# Shaping a nanobody against a pentapeptide repeat protein

The starting design was a nanobody lying across the loops of its target, a pentapeptide repeat protein from Oscillatoriales. Every structure and outcome here came from computer prediction, and none was measured.

Target sequence: MKANGSKKSFFINLKGADLTNANLAGINLGKADLEHAIFEGANLQDADFSQVRNLRVSQIKQAVNWQSARYHQSLQQELGIANY

Starting nanobody: QVQLVESGGGSVQAGGSLRLSCAASGNTSNIDVLGWFRQAPGKEREGVAALIKKIGFAYYADSVKGRFTVSLDNAKNTVYLQMNSLKPEDTALYYCAAVVSYYVGGSSYRGYDQYWGQGTQVTVSA

A model of the two together, with the target as the first chain:
Amino acid sequence: MKANGSKKSFFINLKGADLTNANLAGINLGKADLEHAIFEGANLQDADFSQVRNLRVSQIKQAVNWQSARYHQSLQQELGIANY
Amino acid sequence: QVQLVESGGGSVQAGGSLRLSCAASGNTSNIDVLGWFRQAPGKEREGVAALIKKIGFAYYADSVKGRFTVSLDNAKNTVYLQMNSLKPEDTALYYCAAVVSYYVGGSSYRGYDQYWGQGTQVTVSA
């Protein structure tokens, strides 16, 4: 078994997860599926969501400190935080 | 950098219980998520439960909610899956998995690695 880049990847299922007010500062959830997950009041300071799946702008904007987190480039543009 | 070793699988009749263990070793301080997923014969792998370590948040797939409980013993770096009220459809190879984060190249960007164990078989007979 390889220590890194194992032959099988897993994608954590967090669909519909209620993360209301959760402190997610600095977290990396890998390629987790966040469809319909609830981020109201959650702290996203410096979180890395660049690899997560099915995350939408409406979910992100309910969180606090979301501007400092990392996202896919397409989400960055939708959120108005992309550098030009 | 992280090794995961599952144990606790076996055969049980419907309605029974099993407790799976996943011992993590190596550089475990950077683990962000510990999870369980399963693959039944002829089915795609599916996530069963996950624990976000920093906040102690546990998530469960709808098919197991109310029957399975994930927990962590930080002192032993061991995550457990308590499986109650088992059904034949819970029969699968169960895998422990971890998401580990790190800083890339002295920058503020974070990378991640995924690790998983070799699996432990759970068989539930009617």

Residues are numbered sequentially along each chain, without an antibody scheme. The binder's F37, A97, V99 and Q114 gathered around target F10. In CDR2, F57 and Y59 covered much of the target stretch from N13 to L19, while D32 in CDR1 met target I27 and N28. CDR3 also reached target N28, G30, K31 and Q51 through Y112, and target R70 through Y109.

Each step altered the working design, meaning the best binder so far, and was compared with it.

## 1. R110K

The CDR3 swap R110K ranked higher and was kept. Arginine had hydrogen-bonded to the backbone of target G26, whereas lysine only grazed target G26 and D48. These contacts did not explain the gain.

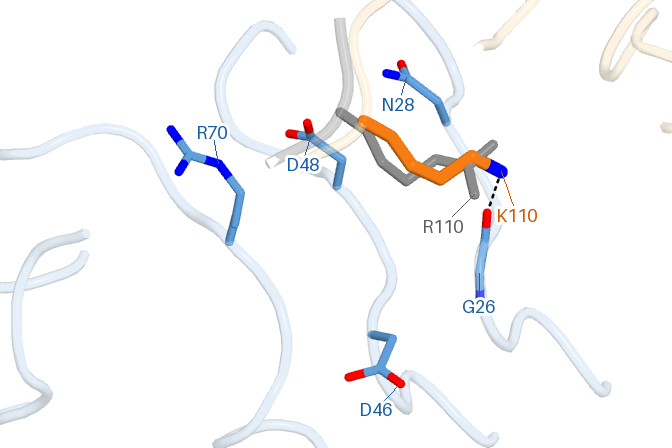
R110K, with the old side chain gray, the new one orange, and target G26, N28, D46, D48 and R70 blue. These views use one predicted model apiece and draw its polar contacts as dashes; some don't hold up in repeat predictions, and the text doesn't count them.

## 2. D113K

Reversing a CDR3 charge with D113K ranked lower, so aspartate stayed. Neither residue held a steady target contact at this stage. However, the pose shifted and binder Y112 left target N28, suggesting an indirect effect.

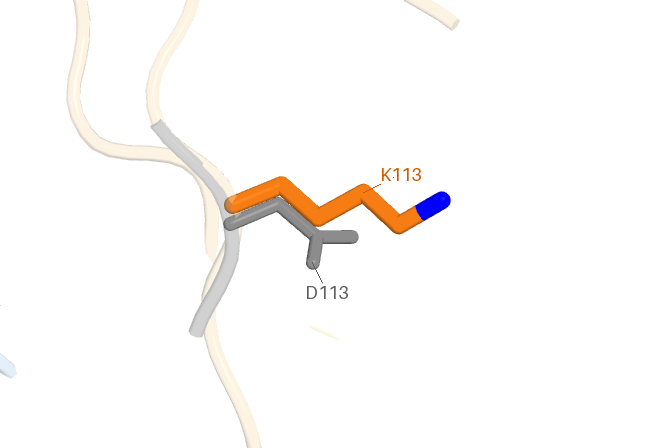
D113K, with no target residue near enough to draw.

## 3. Q114E

Q114E, also in CDR3, left the ranking about level and was not adopted. Glutamine's hydrogen bond to the backbone of target F10 gave way to packing against that residue, apparently an even trade.

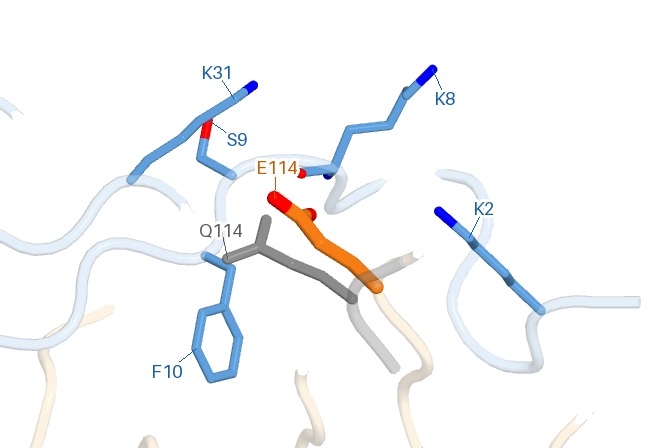
Q114E beside target K2, K8, S9, F10 and K31.

## 4. Y59I

In CDR2, Y59I made little difference, and tyrosine remained. It had rested against target N13, L14, K15 and A17 and hydrogen-bonded to the K15 backbone. Isoleucine retained only L14, but new packing of binder I52 on target L14 and binder Q114 on target S9 may have compensated.

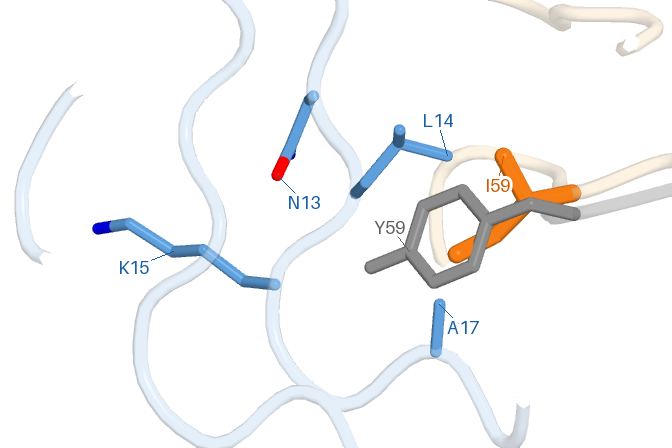
Y59I with target N13, L14, K15 and A17.

## 5. Q114L

With Q114L the design ranked lower, and the swap was dropped. Leucine replaced the hydrogen bond to target F10 with packing. Glutamate had done the same without penalty, so the cost may have come from losing polarity.

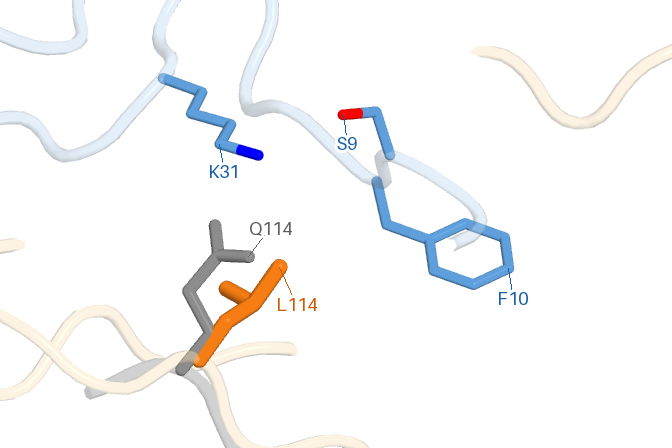
Q114L near target S9, F10 and K31.

## 6. Y59F

Y59F ranked higher and entered the working design. Phenylalanine preserved the packing against target N13, L14, K15 and A17 but, lacking a hydroxyl, made no bond to the K15 backbone. A partly buried hydroxyl must shed water, and its bond perhaps had not repaid that cost.

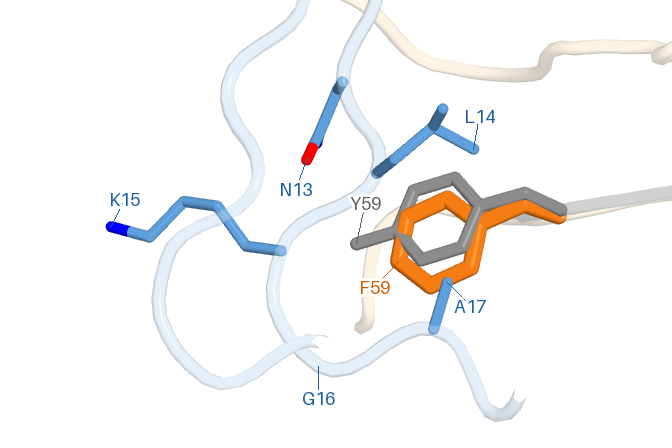
Y59F alongside target N13 through A17.

## 7. K54H

The CDR2 swap K54H ranked lower and was discarded. The hydrogen bond moved from the backbone of target A25 to that of N23, and histidine leaned on target I27. Meanwhile binder V33 lost target L29, so the new contacts may have displaced better ones.

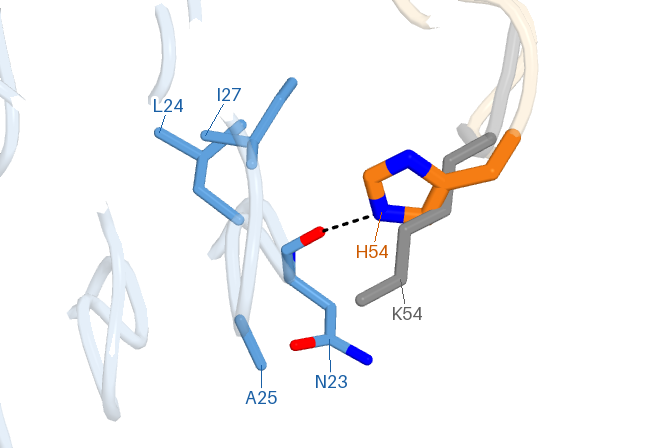
K54H with target N23, L24, A25 and I27.

## 8. Q114M

Q114M gave a lower-ranking design, so glutamine stayed. It had by now been packing against target F10, whereas methionine met target I12 in a shifted pose. Binder R45 and S101 gained contacts with target F10 and N28 respectively, but binder F37 and A97 lost F10, and binder V33 lost target L29. Disturbing this hydrophobic packing plausibly outweighed the gains.

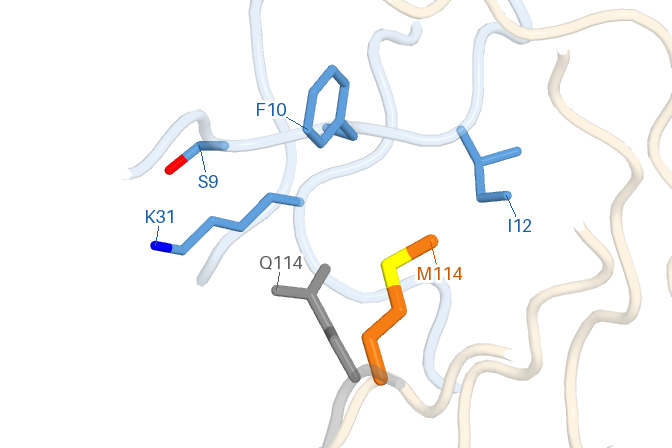
Q114M among target S9, F10, I12 and K31.

## 9. I55N

I55N in CDR2 ranked far lower and was rejected. Isoleucine had only brushed target L19, A22, N23 and L24, yet with asparagine the binder could not be placed reliably. A nonpolar side chain may have supported the loop or sheltered this patch, although no dependable structure showed how.

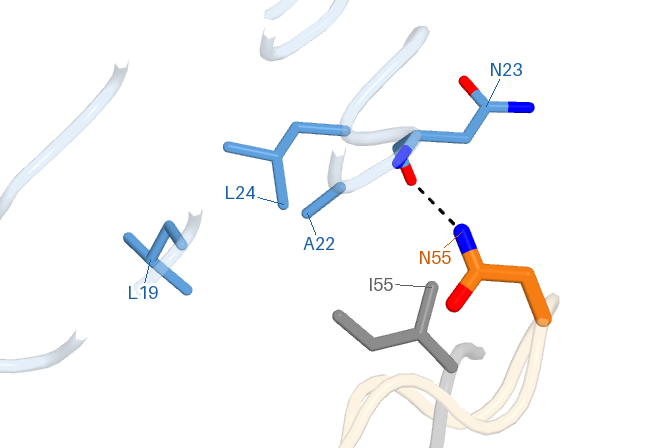
I55N near target L19, A22, N23 and L24.

## 10. S108P and Q114E

Together, the CDR3 swaps S108P and Q114E ranked higher, and both were carried forward. Serine had made no lasting contact, while proline lightly touched target D46. Position 114 went from packing against target F10 to skimming K2, S9, F10 and K31.

Binder Y109 gained packing on target D46 and A69 and a hydrogen bond to the S68 backbone, while binder K110 lost a bond it had by then formed to target G26. Proline restricts backbone motion and might have positioned Y109. Still, it was never tried alone, and Q114E had been neutral in a different background, so the credit belonged to the pair.

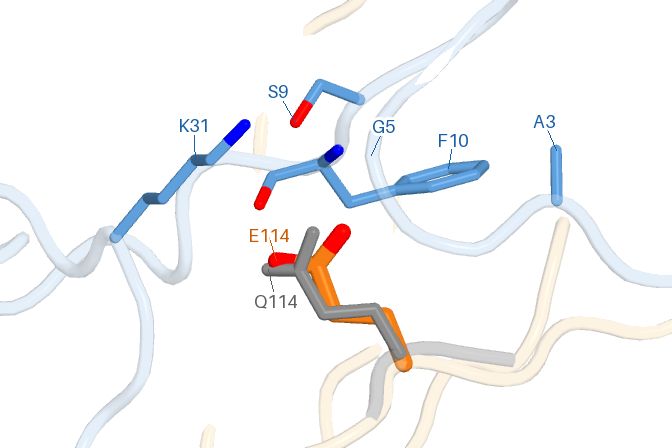
Q114E with target A3, G5, S9, F10 and K31.

## 11. F59Y

Restoring tyrosine with F59Y ranked lower, so phenylalanine remained. The hydrogen bond to the backbone of target K15 returned, and the packing partners were unchanged. As in step 6, the ring fared better without its hydroxyl.

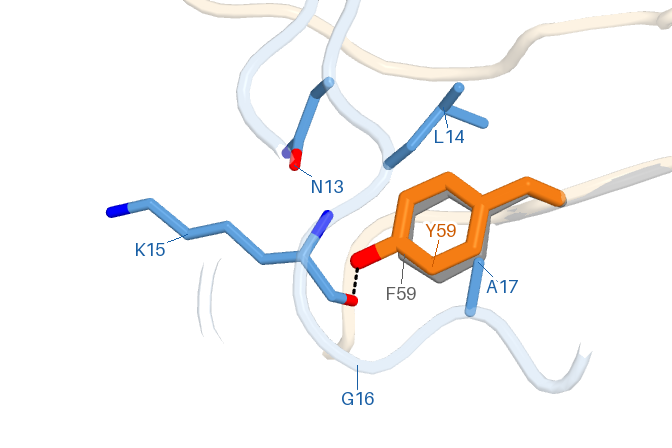
F59Y beside target N13 through A17.

## 12. N30G

In CDR1, N30G lowered the ranking and was set aside. Neither residue engaged the target consistently, but binder Y109 lost its packing on target D46 and A69. Glycine's flexibility may have contributed, though the local contacts offered no explanation.

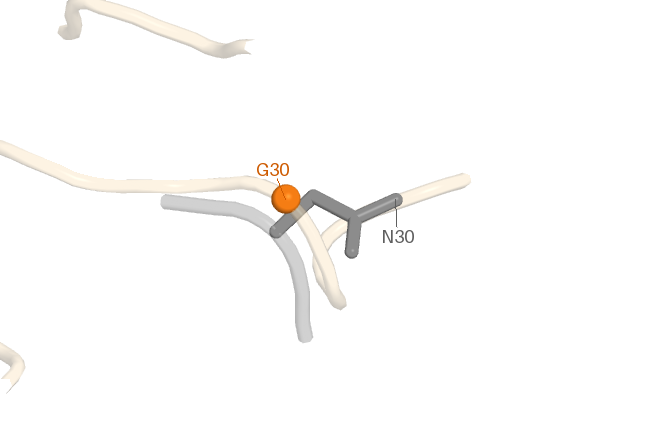
N30G, with no target residue within drawing range.

## 13. F57L

The design carrying F57L in CDR2 ranked lower and was not kept. Phenylalanine had covered target A17, D18 and L19, while leucine scarcely reached D18. Binder F59 also lost target N13 and K15, and the backbone of binder K110 lost its hydrogen bond to target N28. Leucine seemingly surrendered packing without supplying a replacement.

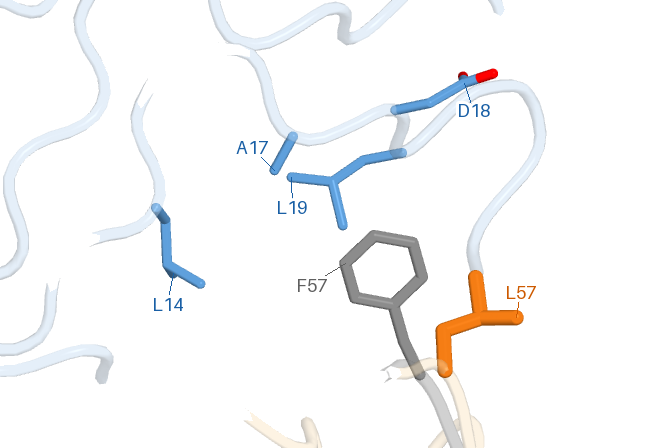
F57L with target L14, A17, D18 and L19.

## 14. F57K

At the same position, F57K ranked higher and joined the working design. Lysine exchanged the ring's packing for a hydrogen bond to target D18, made to the backbone rather than the acidic side chain. Binder F59 again lost target N13 and K15 but now gained L19, and binder I55 settled against target A22. The polar bond and fresh packing probably supplied what leucine had not.

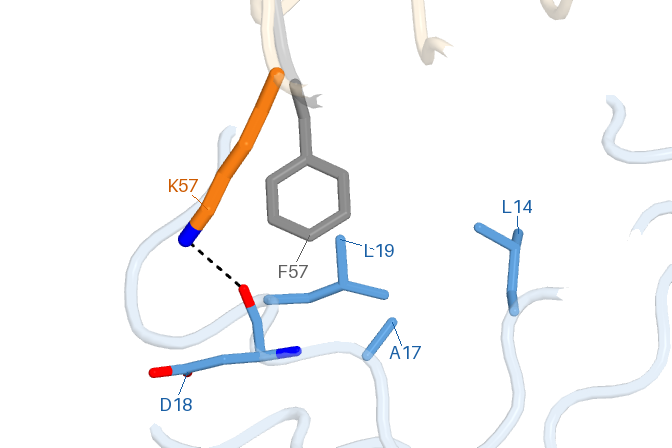
F57K with target L14, A17, D18 and L19.

## 15. Y109L

Y109L in CDR3 ranked far lower, and tyrosine stayed. It had lain against target D46, A69 and R70 while hydrogen-bonding to the S68 backbone; leucine merely grazed R70. Binder E114 gained target F10, but binder R45 lost it, and binder K110 lost its backbone bond to target N28. Leucine apparently could not span tyrosine's site.

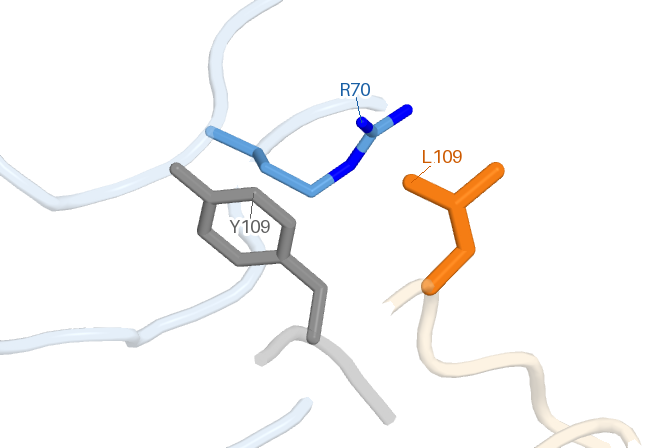
Y109L near target R70, with the old binder laid onto the new pose.

## 16. P108K

After P108K the design ranked lower, so proline was retained. Lysine turned a glancing touch on target D46 into packing and a salt bridge, while binder W116 lost target K8. Proline's hold on the loop's shape may have been worth more than the charge pair.

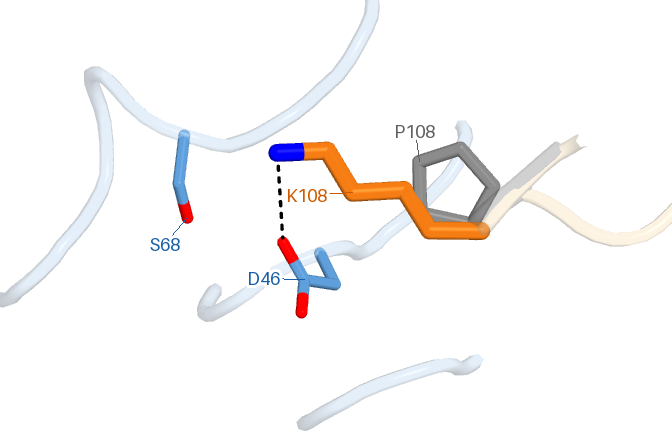
P108K beside target D46 and S68.

## 17. Y109E

The swap Y109E ranked far lower and was rejected. Glutamate packed against target R70 and formed a salt bridge with it, but gave up target D46, S68 and A69. Binder I52 replaced V99 against target L29, and binder K110 traded its bond to target N28 for one to G26. Taken with leucine, this suggested that neither charge nor hydrophobicity alone could replace tyrosine's broad fit.

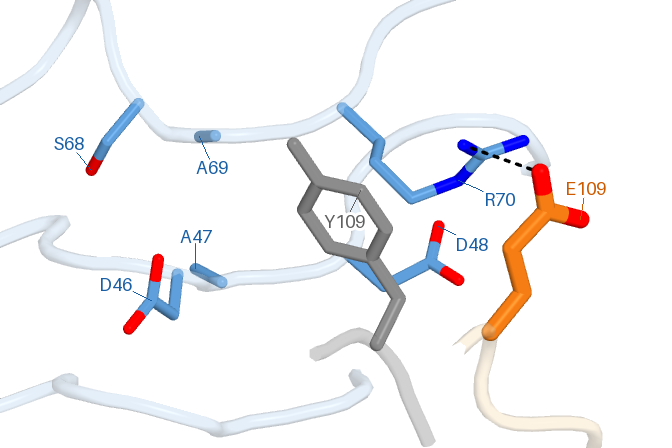
Y109E among target D46, A47, D48, S68, A69 and R70.

## The final design and what the target wants

The best design emerged from step 14 and carried F57K, Y59F, S108P, R110K and Q114E. It ranked far higher than the start, with a confidently predicted interface.

Final nanobody: QVQLVESGGGSVQAGGSLRLSCAASGNTSNIDVLGWFRQAPGKEREGVAALIKKIGKAFYADSVKGRFTVSLDNAKNTVYLQMNSLKPEDTALYYCAAVVSYYVGGSPYKGYDEYWGQGTQVTVSA

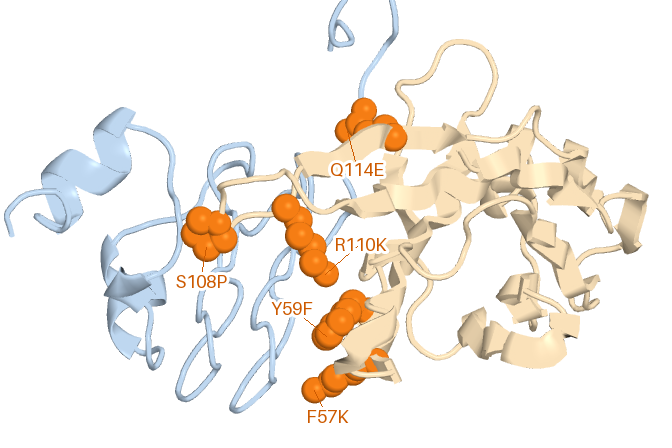
The whole final complex, with the target pale blue, the binder pale orange and the changed side chains as orange spheres.

The predictions favored a binder that surrounded target F10 with F37, R45, Y95, A97 and W116, and held target I27 to G30 with D32, V33, V99, Y112 and the backbone of K110. Of these binder positions only 110 was varied, and there lysine was preferred to arginine.

In CDR2, they favored lysines at 54 and 57 reaching the target backbone, nonpolar isoleucine at 55, and phenylalanine at 59 against target L14, A17 and L19. In CDR3, they strongly favored tyrosine at 109, spanning target D46 and S68 to R70. They also preferred proline at 108 paired with glutamate at 114.

The swaps to avoid most, by prediction, were leucine or glutamate at binder position 109 and asparagine at 55. Hydrophobic residues at 114, leucine at 57 and histidine at 54 also ranked lower, as did N30G and D113K despite lacking steady contacts. An added hydrogen bond or salt bridge did not by itself earn a higher rank, so each is best judged together with the packing around it.